Engineer: A tryptophan on a helix of the bacterial antirestriction protein YubI marks the site this nanobody faces.

The target sequence is: MYHARQTMLNVEESDRLSFLPDLFGNDFLAGEMQVYALAEKHITDYCGGFWHFIRIPEGGGYMMPDGDRFHLTNPDNWFDRSVSADAAGVIITALAINRRIWLHHERGDAALIRHLMLRESQLWNFIDSHDECAAIYAALD

The starting nanobody is: QVQLVESGGGLVQPGRSLRLSCAASGYDVKYRWNAWYRQAPGKQRELVASIKGRSRKDYADSVKGRFTISRDNGKNTVYLQMNSLKPEDTAVYYCNVGYGLYWGQGTQVTVSS

Modelled complex:
Amino acid sequence: MYHARQTMLNVEESDRLSFLPDLFGNDFLAGEMQVYALAEKHITDYCGGFWHFIRIPEGGGYMMPDGDRFHLTNPDNWFDRSVSADAAGVIITALAINRRIWLHHERGDAALIRHLMLRESQLWNFIDSHDECAAIYAALD
Amino acid sequence: QVQLVESGGGLVQPGRSLRLSCAASGYDVKYRWNAWYRQAPGKQRELVASIKGRSRKDYADSVKGRFTISRDNGKNTVYLQMNSLKPEDTAVYYCNVGYGLYWGQGTQVTVSS
């Protein structure tokens, strides 16, 4: 069982100011709002609350809702399962990054699209080693 | 520097098959959205097939059941297998990666009736 990277890497208060621009680039305010909108849409028991910012050692990161477990649904692929807060955060962040890429592809901001593609790749590589990778892949498929 | 090299086009009879290849360099195709588009004379470019994530594939209605998109991560190459070709499949086929950022130069597919 390889869960060696489940060490909580919550950022300090001062580092929280840099996390979102590091993750979403210049699009970070819209990126953050996209995460909350997707959480509202896909987490059936979501009631708001604090979000942790989790850095991935190889680069990038994800936002994670405070809590233990969450019930996620995705009608597009019939996903309907409870997952850990960590897995929920990975799923919602991956959906947000992808949504932001598509919203910008017609506008031709190549630098932002390249940045978001890098963060997408870093997150997907992290998913490969996640204990809940099967559920995460099913939610994102 | 991203380069896309398309190959596999040609002239074929209706009902035959072709396999298009798009070999990418300077861009990693793994998990990312990759697509094939086509453009027939006098028509707008249209999405034919796309692949993303681990296994998510989407197809235009006109090619469902006949065309298959696939990816070989080791060769960094995206494929389009085109079976049961029809004259209306005649077009220039373009590889698209990077969510619209990078396009191949196109490969001609002609299905003669």
């Amino acid at each position: 069982m390889y869960h060696a990277r489940q060490t909580m890497l919550n950022v300090e208060e001062s580092d929280r100011l840099s996390f979102l621009p590091d993750l979403f680039g210049n699009d970070f305010l819209a990126g953050e709002m996209q995460v909350y909108a997707l959480a509202e849409k896909h987490i059936t028991d979501y009631c708001g609350g604090f979000w942790h910012f989790i850095r991935i050692p190889e680069g990038g990161g994800y936002m994670m809702p405070d809590g233990d477990r969450f019930h996620l649904t995705n009608p597009d692929n019939w996903f309907d399962r409870s997952v850990s807060a960590d897995a929920a955060g990975v799923i919602i962040t991956a959906l947000a990054i992808n949504r932001r890429i598509w919203l910008h592809h017609e506008r031709g901001d190549a630098a932002l699209i390249r940045h978001l593609m890098l963060r997408e790749s870093q997150l997907w590589n992290f998913i490969d080693s996640h204990d809940e990778c099967a559920a995460i892949y099913a939610a994102l498929d | 520097q991203v380069q896309l090299v398309e190959s596999g086009g040609g002239l074929v009879q209706p009902g035959r098959s072709l396999r298009l290849s798009c070999a990418a360099s300077g861009y990693d195709v793994k998990y990312r959205w990759n697509a094939w588009y086509r453009q027939a004379p006098g028509k707008q470019r249209e999405l034919v097939a796309s692949i993303k994530g681990r296994s998510r594939k989407d197809y235009a209605d006109s090619v469902k059941g006949r065309f298959t998109i696939s990816r070989d991560n080791g060769k960094n190459t995206v494929y389009l297998q085109m079976n049961s070709l029809k004259p209306e499949d005649t077009a220039v086929y373009y590889c698209n990666v990077g969510y619209g950022l990078y396009w191949g130069q196109g490969t001609q597919v002609t299905v003669s009736s």

Numbering runs sequentially along each chain, without an antibody scheme. How do they meet?

Analyst: Every structure and outcome here is computed, so experiments could tell a different story. That tryptophan, target W102, lies against the binder's W33 and Y99. Y99, in CDR3, also reaches target N98 and E120, while binder L101 rests on A110 and I113. CDR1 further contacts target M117, W124 and D128, and CDR2 meets Y137 and D141.

Engineer: All swaps are in the binder, and the template is the best design so far. The first candidate has R32Y and W33L. R32 lies on target M117 and hydrogen-bonds to its backbone, while W33 touches W102. What happens?

Analyst: It underperforms badly in silico, with no reliable binding pose. Leucine may cover W102 poorly, or tyrosine may not fit at 32.

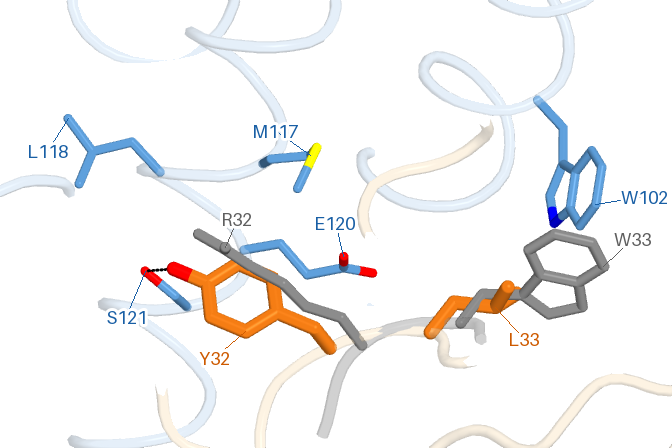
R32Y and W33L near target W102 and M117, with old side chains gray, new ones orange and target residues blue. Throughout, dashed lines are the polar contacts of just the one model drawn; the discussion ignores those that don't recur across predictions.

Engineer: What about R32N alone, replacing that arginine on target M117?

Analyst: It is predicted to strengthen binding and becomes the template. N32 hydrogen-bonds to target S121, so a short polar side chain probably suits this spot better than a long charged one.

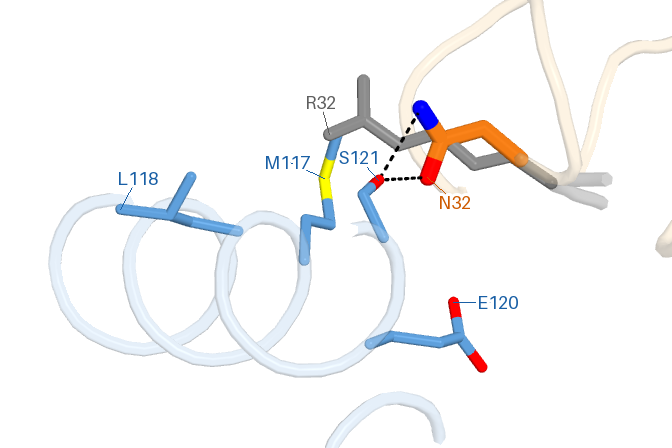
R32N beside target M117 and S121.

Engineer: Next come N32G and D58N. N32 has that bond to S121, and D58 has no lasting target contact.

Analyst: The pair underperforms in silico. G32 only grazes target E120, and N58 stays uninvolved. Binder Y99 gains packing on E120, but L101 loses target I113. Giving up the S121 bond and loosening the loop may be the cost.

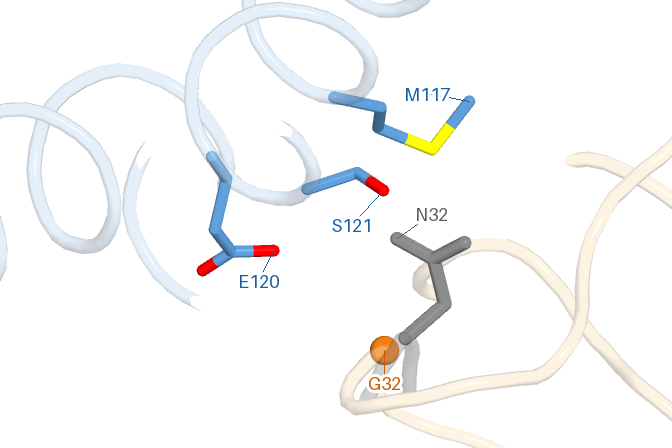
N32G near target E120 and S121.

Engineer: And N32R with Y99E? N32 bonds to S121. Y99 hydrogen-bonds to target N98 and E120, lies against I101, W102 and M117, and bonds to H105 through its backbone.

Analyst: Predicted binding weakens sharply, and the nanobody cannot be placed with confidence. The starting design accommodates R32, so suspicion falls on E99, which removes a ring and would put negative charge near target E120.

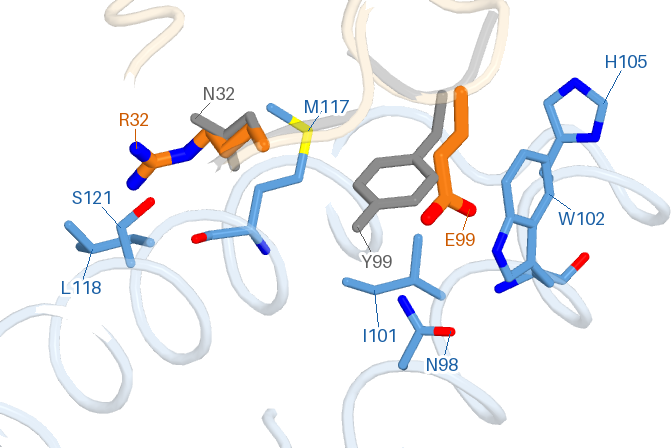
Y99E and N32R laid onto the earlier pose, near target N98, W102 and M117.

Engineer: How about W33Y and N34M? W33 rests on target W102, and N34 makes no steady contact.

Analyst: They come out about level in silico, so the template stays. Y33 still meets W102, and M34 has no steady partner. Another aromatic ring seems able to serve at 33.

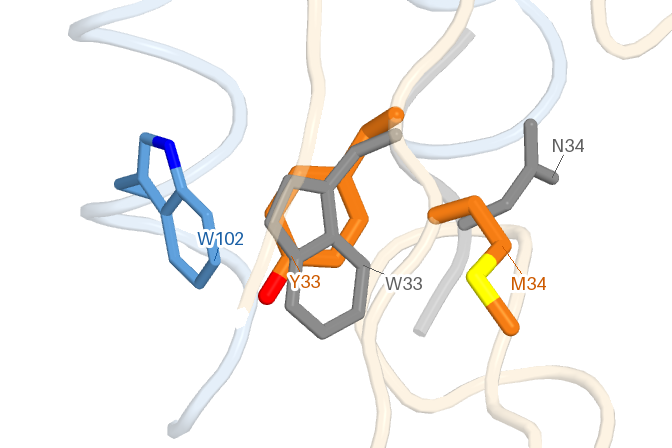
W33Y and N34M with target W102.

Engineer: G100N changes a glycine that just brushes target H105. What follows?

Analyst: A large predicted weakening, with no dependable pose. There may be no room for a side chain, or CDR3 may need a backbone shape that glycine adopts more easily.

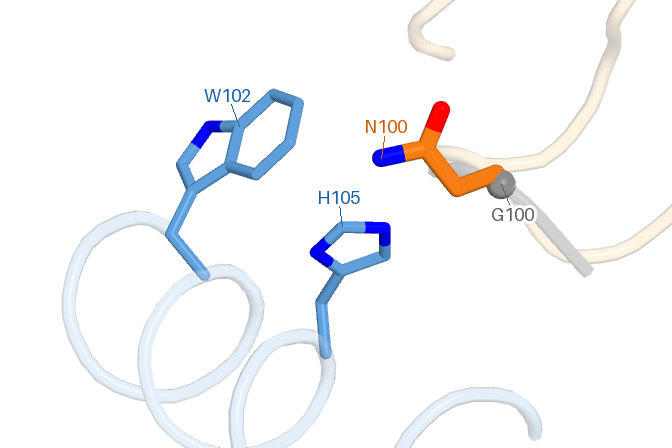
G100N laid onto the earlier pose, beside target W102 and H105.

Engineer: Take K52Y and S55R. K52 forms a salt bridge with target E120, and S55 now only grazes D141.

Analyst: This candidate outperforms the template in silico, and both swaps carry forward. Y52 packs against and hydrogen-bonds to target N98, E120 and W124, while R55 forms a salt bridge with D141. Tyrosine offers a broad surface with a polar tip, and arginine complements the acid. Either or both could explain the gain.

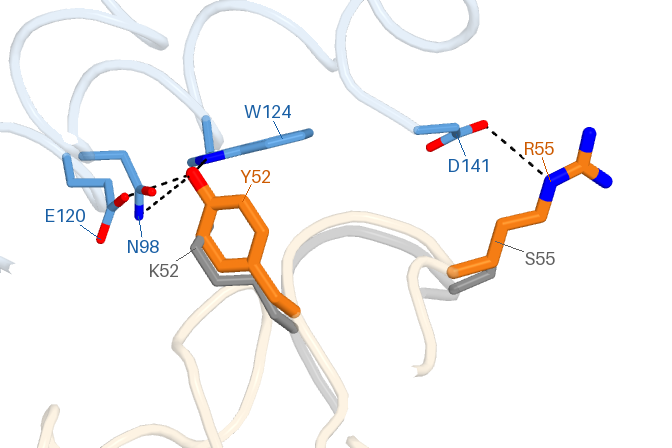
K52Y and S55R with target N98, E120, W124 and D141.

Engineer: Then K30G and Y31H. K30 has a salt bridge to target D128, while Y31 hydrogen-bonds to D128 and leans on W124.

Analyst: Together they are predicted to weaken binding. H31 keeps both tyrosine contacts, but G30 has none, and binder Y52 loses its bond to N98. The missing salt bridge is a plausible cause, though it is not isolated.

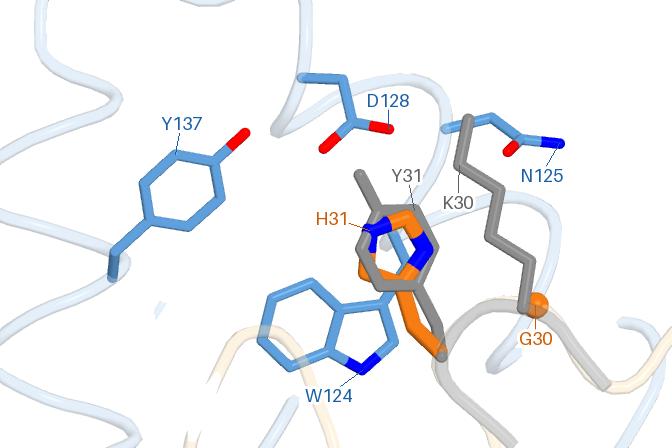
Y31H and K30G near target W124 and D128.

Engineer: What of V29L and D58N, where neither original residue steadily touches the target?

Analyst: Predicted binding is essentially unchanged, and neither is kept. The new side chains do not engage the target either, which probably explains the tie.

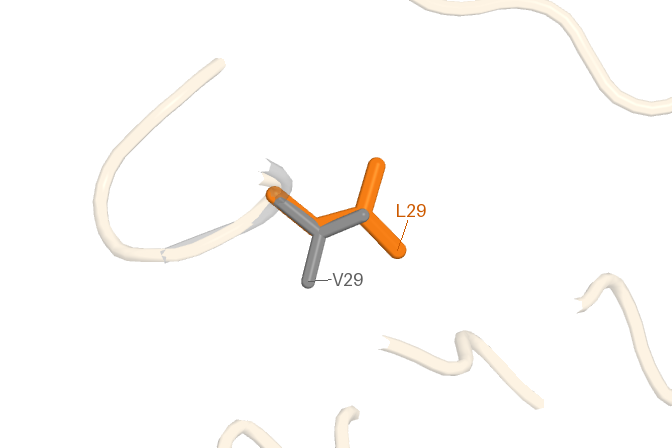
V29L, with no target residue close enough to draw.

Engineer: Now Y31W and Y99R. Y31 contacts target W124 and D128. Y99 bonds to N98, E120 and H105 and covers I101, W102 and M117.

Analyst: This underperforms in silico. W31 spreads over target W124, D128 and Y137 and bonds to N125. R99 forms a salt bridge with E120 and keeps the other contacts except M117. Meanwhile binder K30 loses its salt bridge, and Y52 its bonds to N98 and W124. Those losses may outweigh the additions.

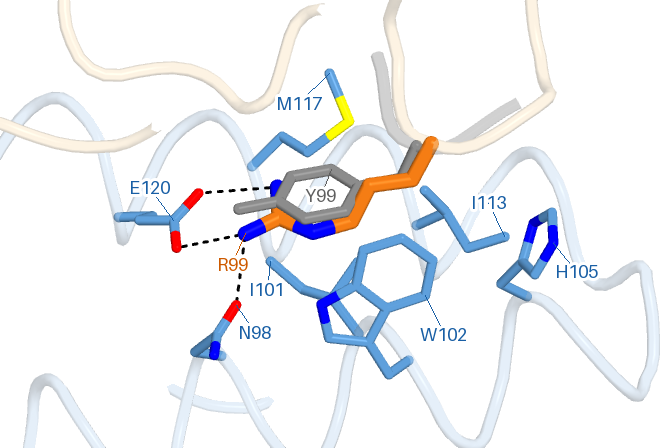
Y99R among target N98, W102, M117 and E120.

Engineer: Suppose Y99W goes into that same site, with R56K replacing an arginine that rests on target D141.

Analyst: Binding is predicted to be much weaker. W99 retains the packing and backbone bond but lacks the bonds to N98 and E120, and K56 hardly reaches D141. Binder Y52 loses W124, although Y31 gains a bond to target Y137 and L101 meets R114. The missing hydroxyl may matter, but R56K could contribute too.

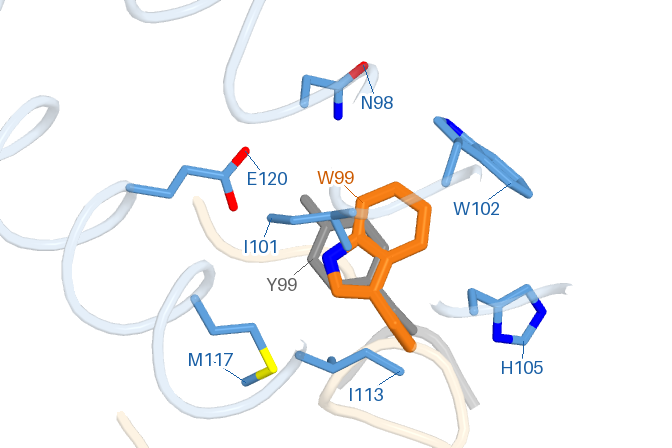
Y99W among target N98, I101, W102 and E120.

Engineer: Y52N and Y99I replace two tyrosines that bond to target N98 and E120, one lying on W124 and the other on W102. How does that fare?

Analyst: It underperforms by a wide margin in silico, and no credible pose emerges. The shorter side chains probably cannot reproduce that combination of ring packing and hydrogen bonding.

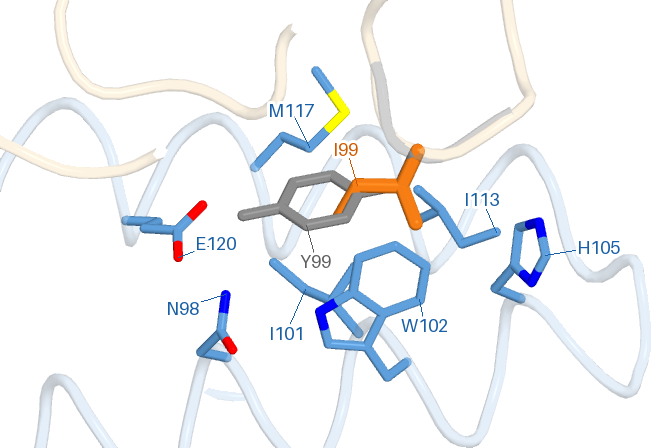
Y99I laid onto the earlier pose, near target N98, W102 and E120.

Engineer: And N32G with R55S? In this template N32 only skims target M117, E120 and S121, while R55 pairs with D141.

Analyst: The prediction is weaker binding. G32 brushes E120, and S55 makes a hydrogen bond to D141 in place of the salt bridge. Binder R56 adds a backbone bond to D141 and Y99 packs against E120, but Y52 loses its bond to W124. Lost charge pairing and a looser CDR1 are both possible causes.

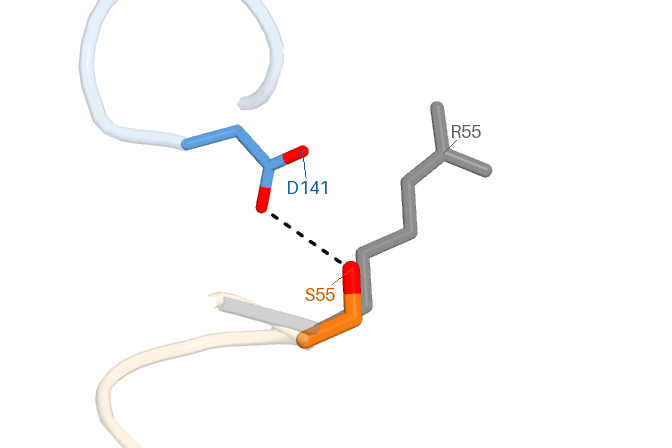
R55S beside target D141.

Engineer: Consider Y99D and Y102F. Binder Y99 has its network around target N98, W102 and E120, while binder Y102 lightly touches R114.

Analyst: They are predicted to weaken binding greatly, leaving no trustworthy pose. Aspartate is the likelier cause, since it would lose the ring's packing and could repel E120, but the swaps are not separated.

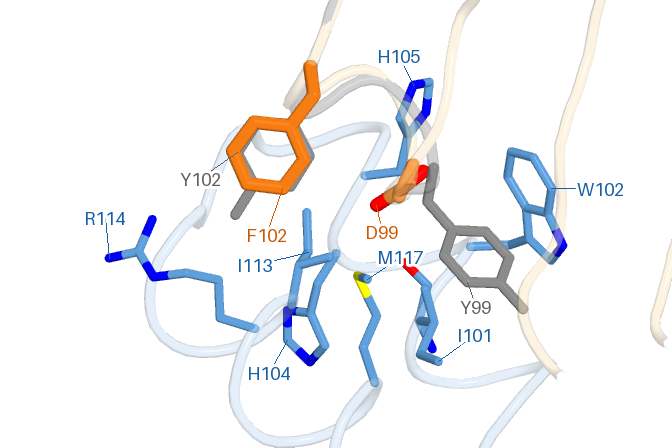
Y99D and Y102F laid onto the earlier pose, near target W102, R114 and M117.

Engineer: What about Y31R and R55F? Y31 engages target W124 and D128, and R55 has its salt bridge to D141.

Analyst: That candidate heavily underperforms in silico. R31 stays on W124 and forms a salt bridge with D128, while F55 merely rests against D141. A nonpolar ring is probably a poor partner for that acid, though R31 may share the blame.

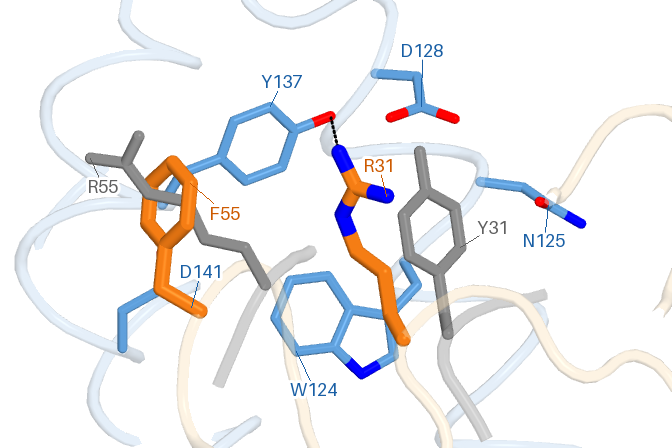
Y31R and R55F with target W124, D128 and D141.

Engineer: And if Y31R, at that same W124 and D128 contact, comes with R56A, where the arginine lies against D141?

Analyst: It underperforms the template in silico. R31 again has its packing and salt bridge, and A56 still touches D141, but binder Y52 loses its bond to W124. An added charge pair apparently does not guarantee a gain.

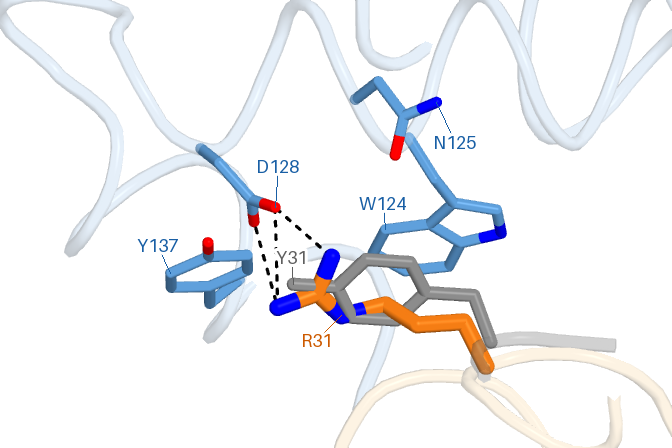
Y31R near target W124 and D128.

Engineer: What does Y99R do alone, replacing the tyrosine bonded to target N98 and E120 and nestled against I101, W102 and M117?

Analyst: Predicted binding drops steeply, and the pose becomes uncertain. This isolates position 99 and suggests that a charge opposite to E120 cannot replace the ring and hydroxyl. Y31W may cushion the loss in the earlier pairing.

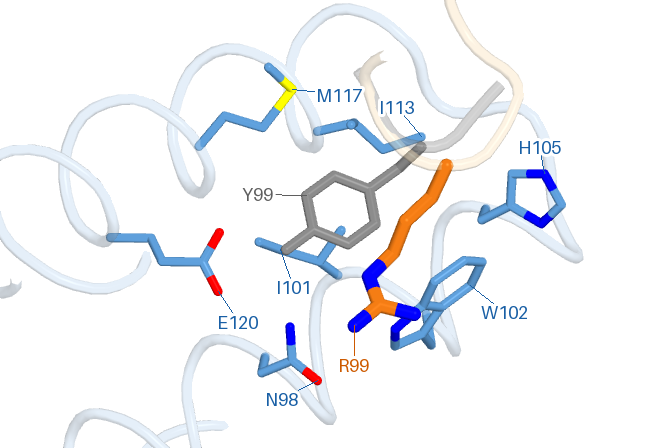
Y99R laid onto the earlier pose, among target N98, W102, M117 and E120.

Engineer: How about Y31H with N34Q? Y31 lies on target W124 and bonds to D128, and N34 has no stable target contact.

Analyst: The pair outperforms the template in silico and is kept. H31 makes the same contacts as tyrosine, and Q34 makes no steady ones, so the contacts do not explain the gain. Since Y31H also appears in the underperforming K30G candidate, its companion swap seems to matter.

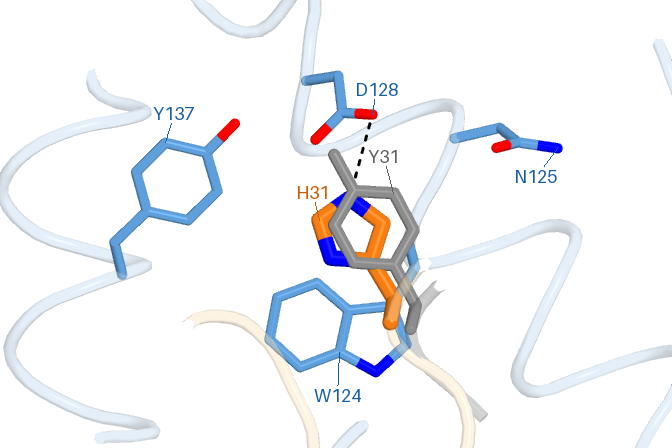
Y31H near target W124 and D128.

Engineer: Which design is best overall?

Analyst: That one, carrying Y31H, R32N, N34Q, K52Y and S55R. It far outperforms the start in silico, with a confidently modelled interface.

Its sequence is: QVQLVESGGGLVQPGRSLRLSCAASGYDVKHNWQAWYRQAPGKQRELVASIYGRRRKDYADSVKGRFTISRDNGKNTVYLQMNSLKPEDTAVYYCNVGYGLYWGQGTQVTVSS

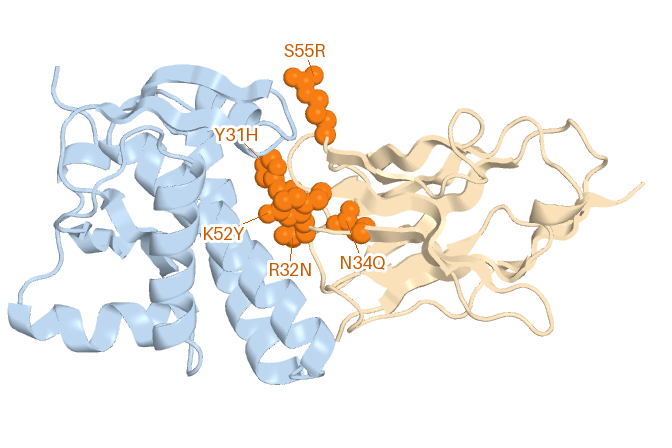
The final complex, with the target pale blue, the binder pale orange and side chains that differ from the start as orange spheres.

Engineer: So what does this target want from a binder?

Analyst: The predictions favor tyrosines at binder 52 and 99, with their rings against target W124 and W102 respectively and hydrogen bonds converging on E120. Around them, they favor positive residues at 30 and 55 facing target D128 and D141, histidine or tyrosine at 31, a short polar residue at 32 and an aromatic ring at 33. Binder Y27, R54 and L101 add packing, though no swap tests them.

They argue against replacing Y99, whether with a charged, aliphatic or larger aromatic residue, and against giving up G100 or the charges at 30 and 55. Both candidates that replace R56 also fall behind. Single swaps support the preferences at 32, 99 and 100, while the rest are inferred from pairs.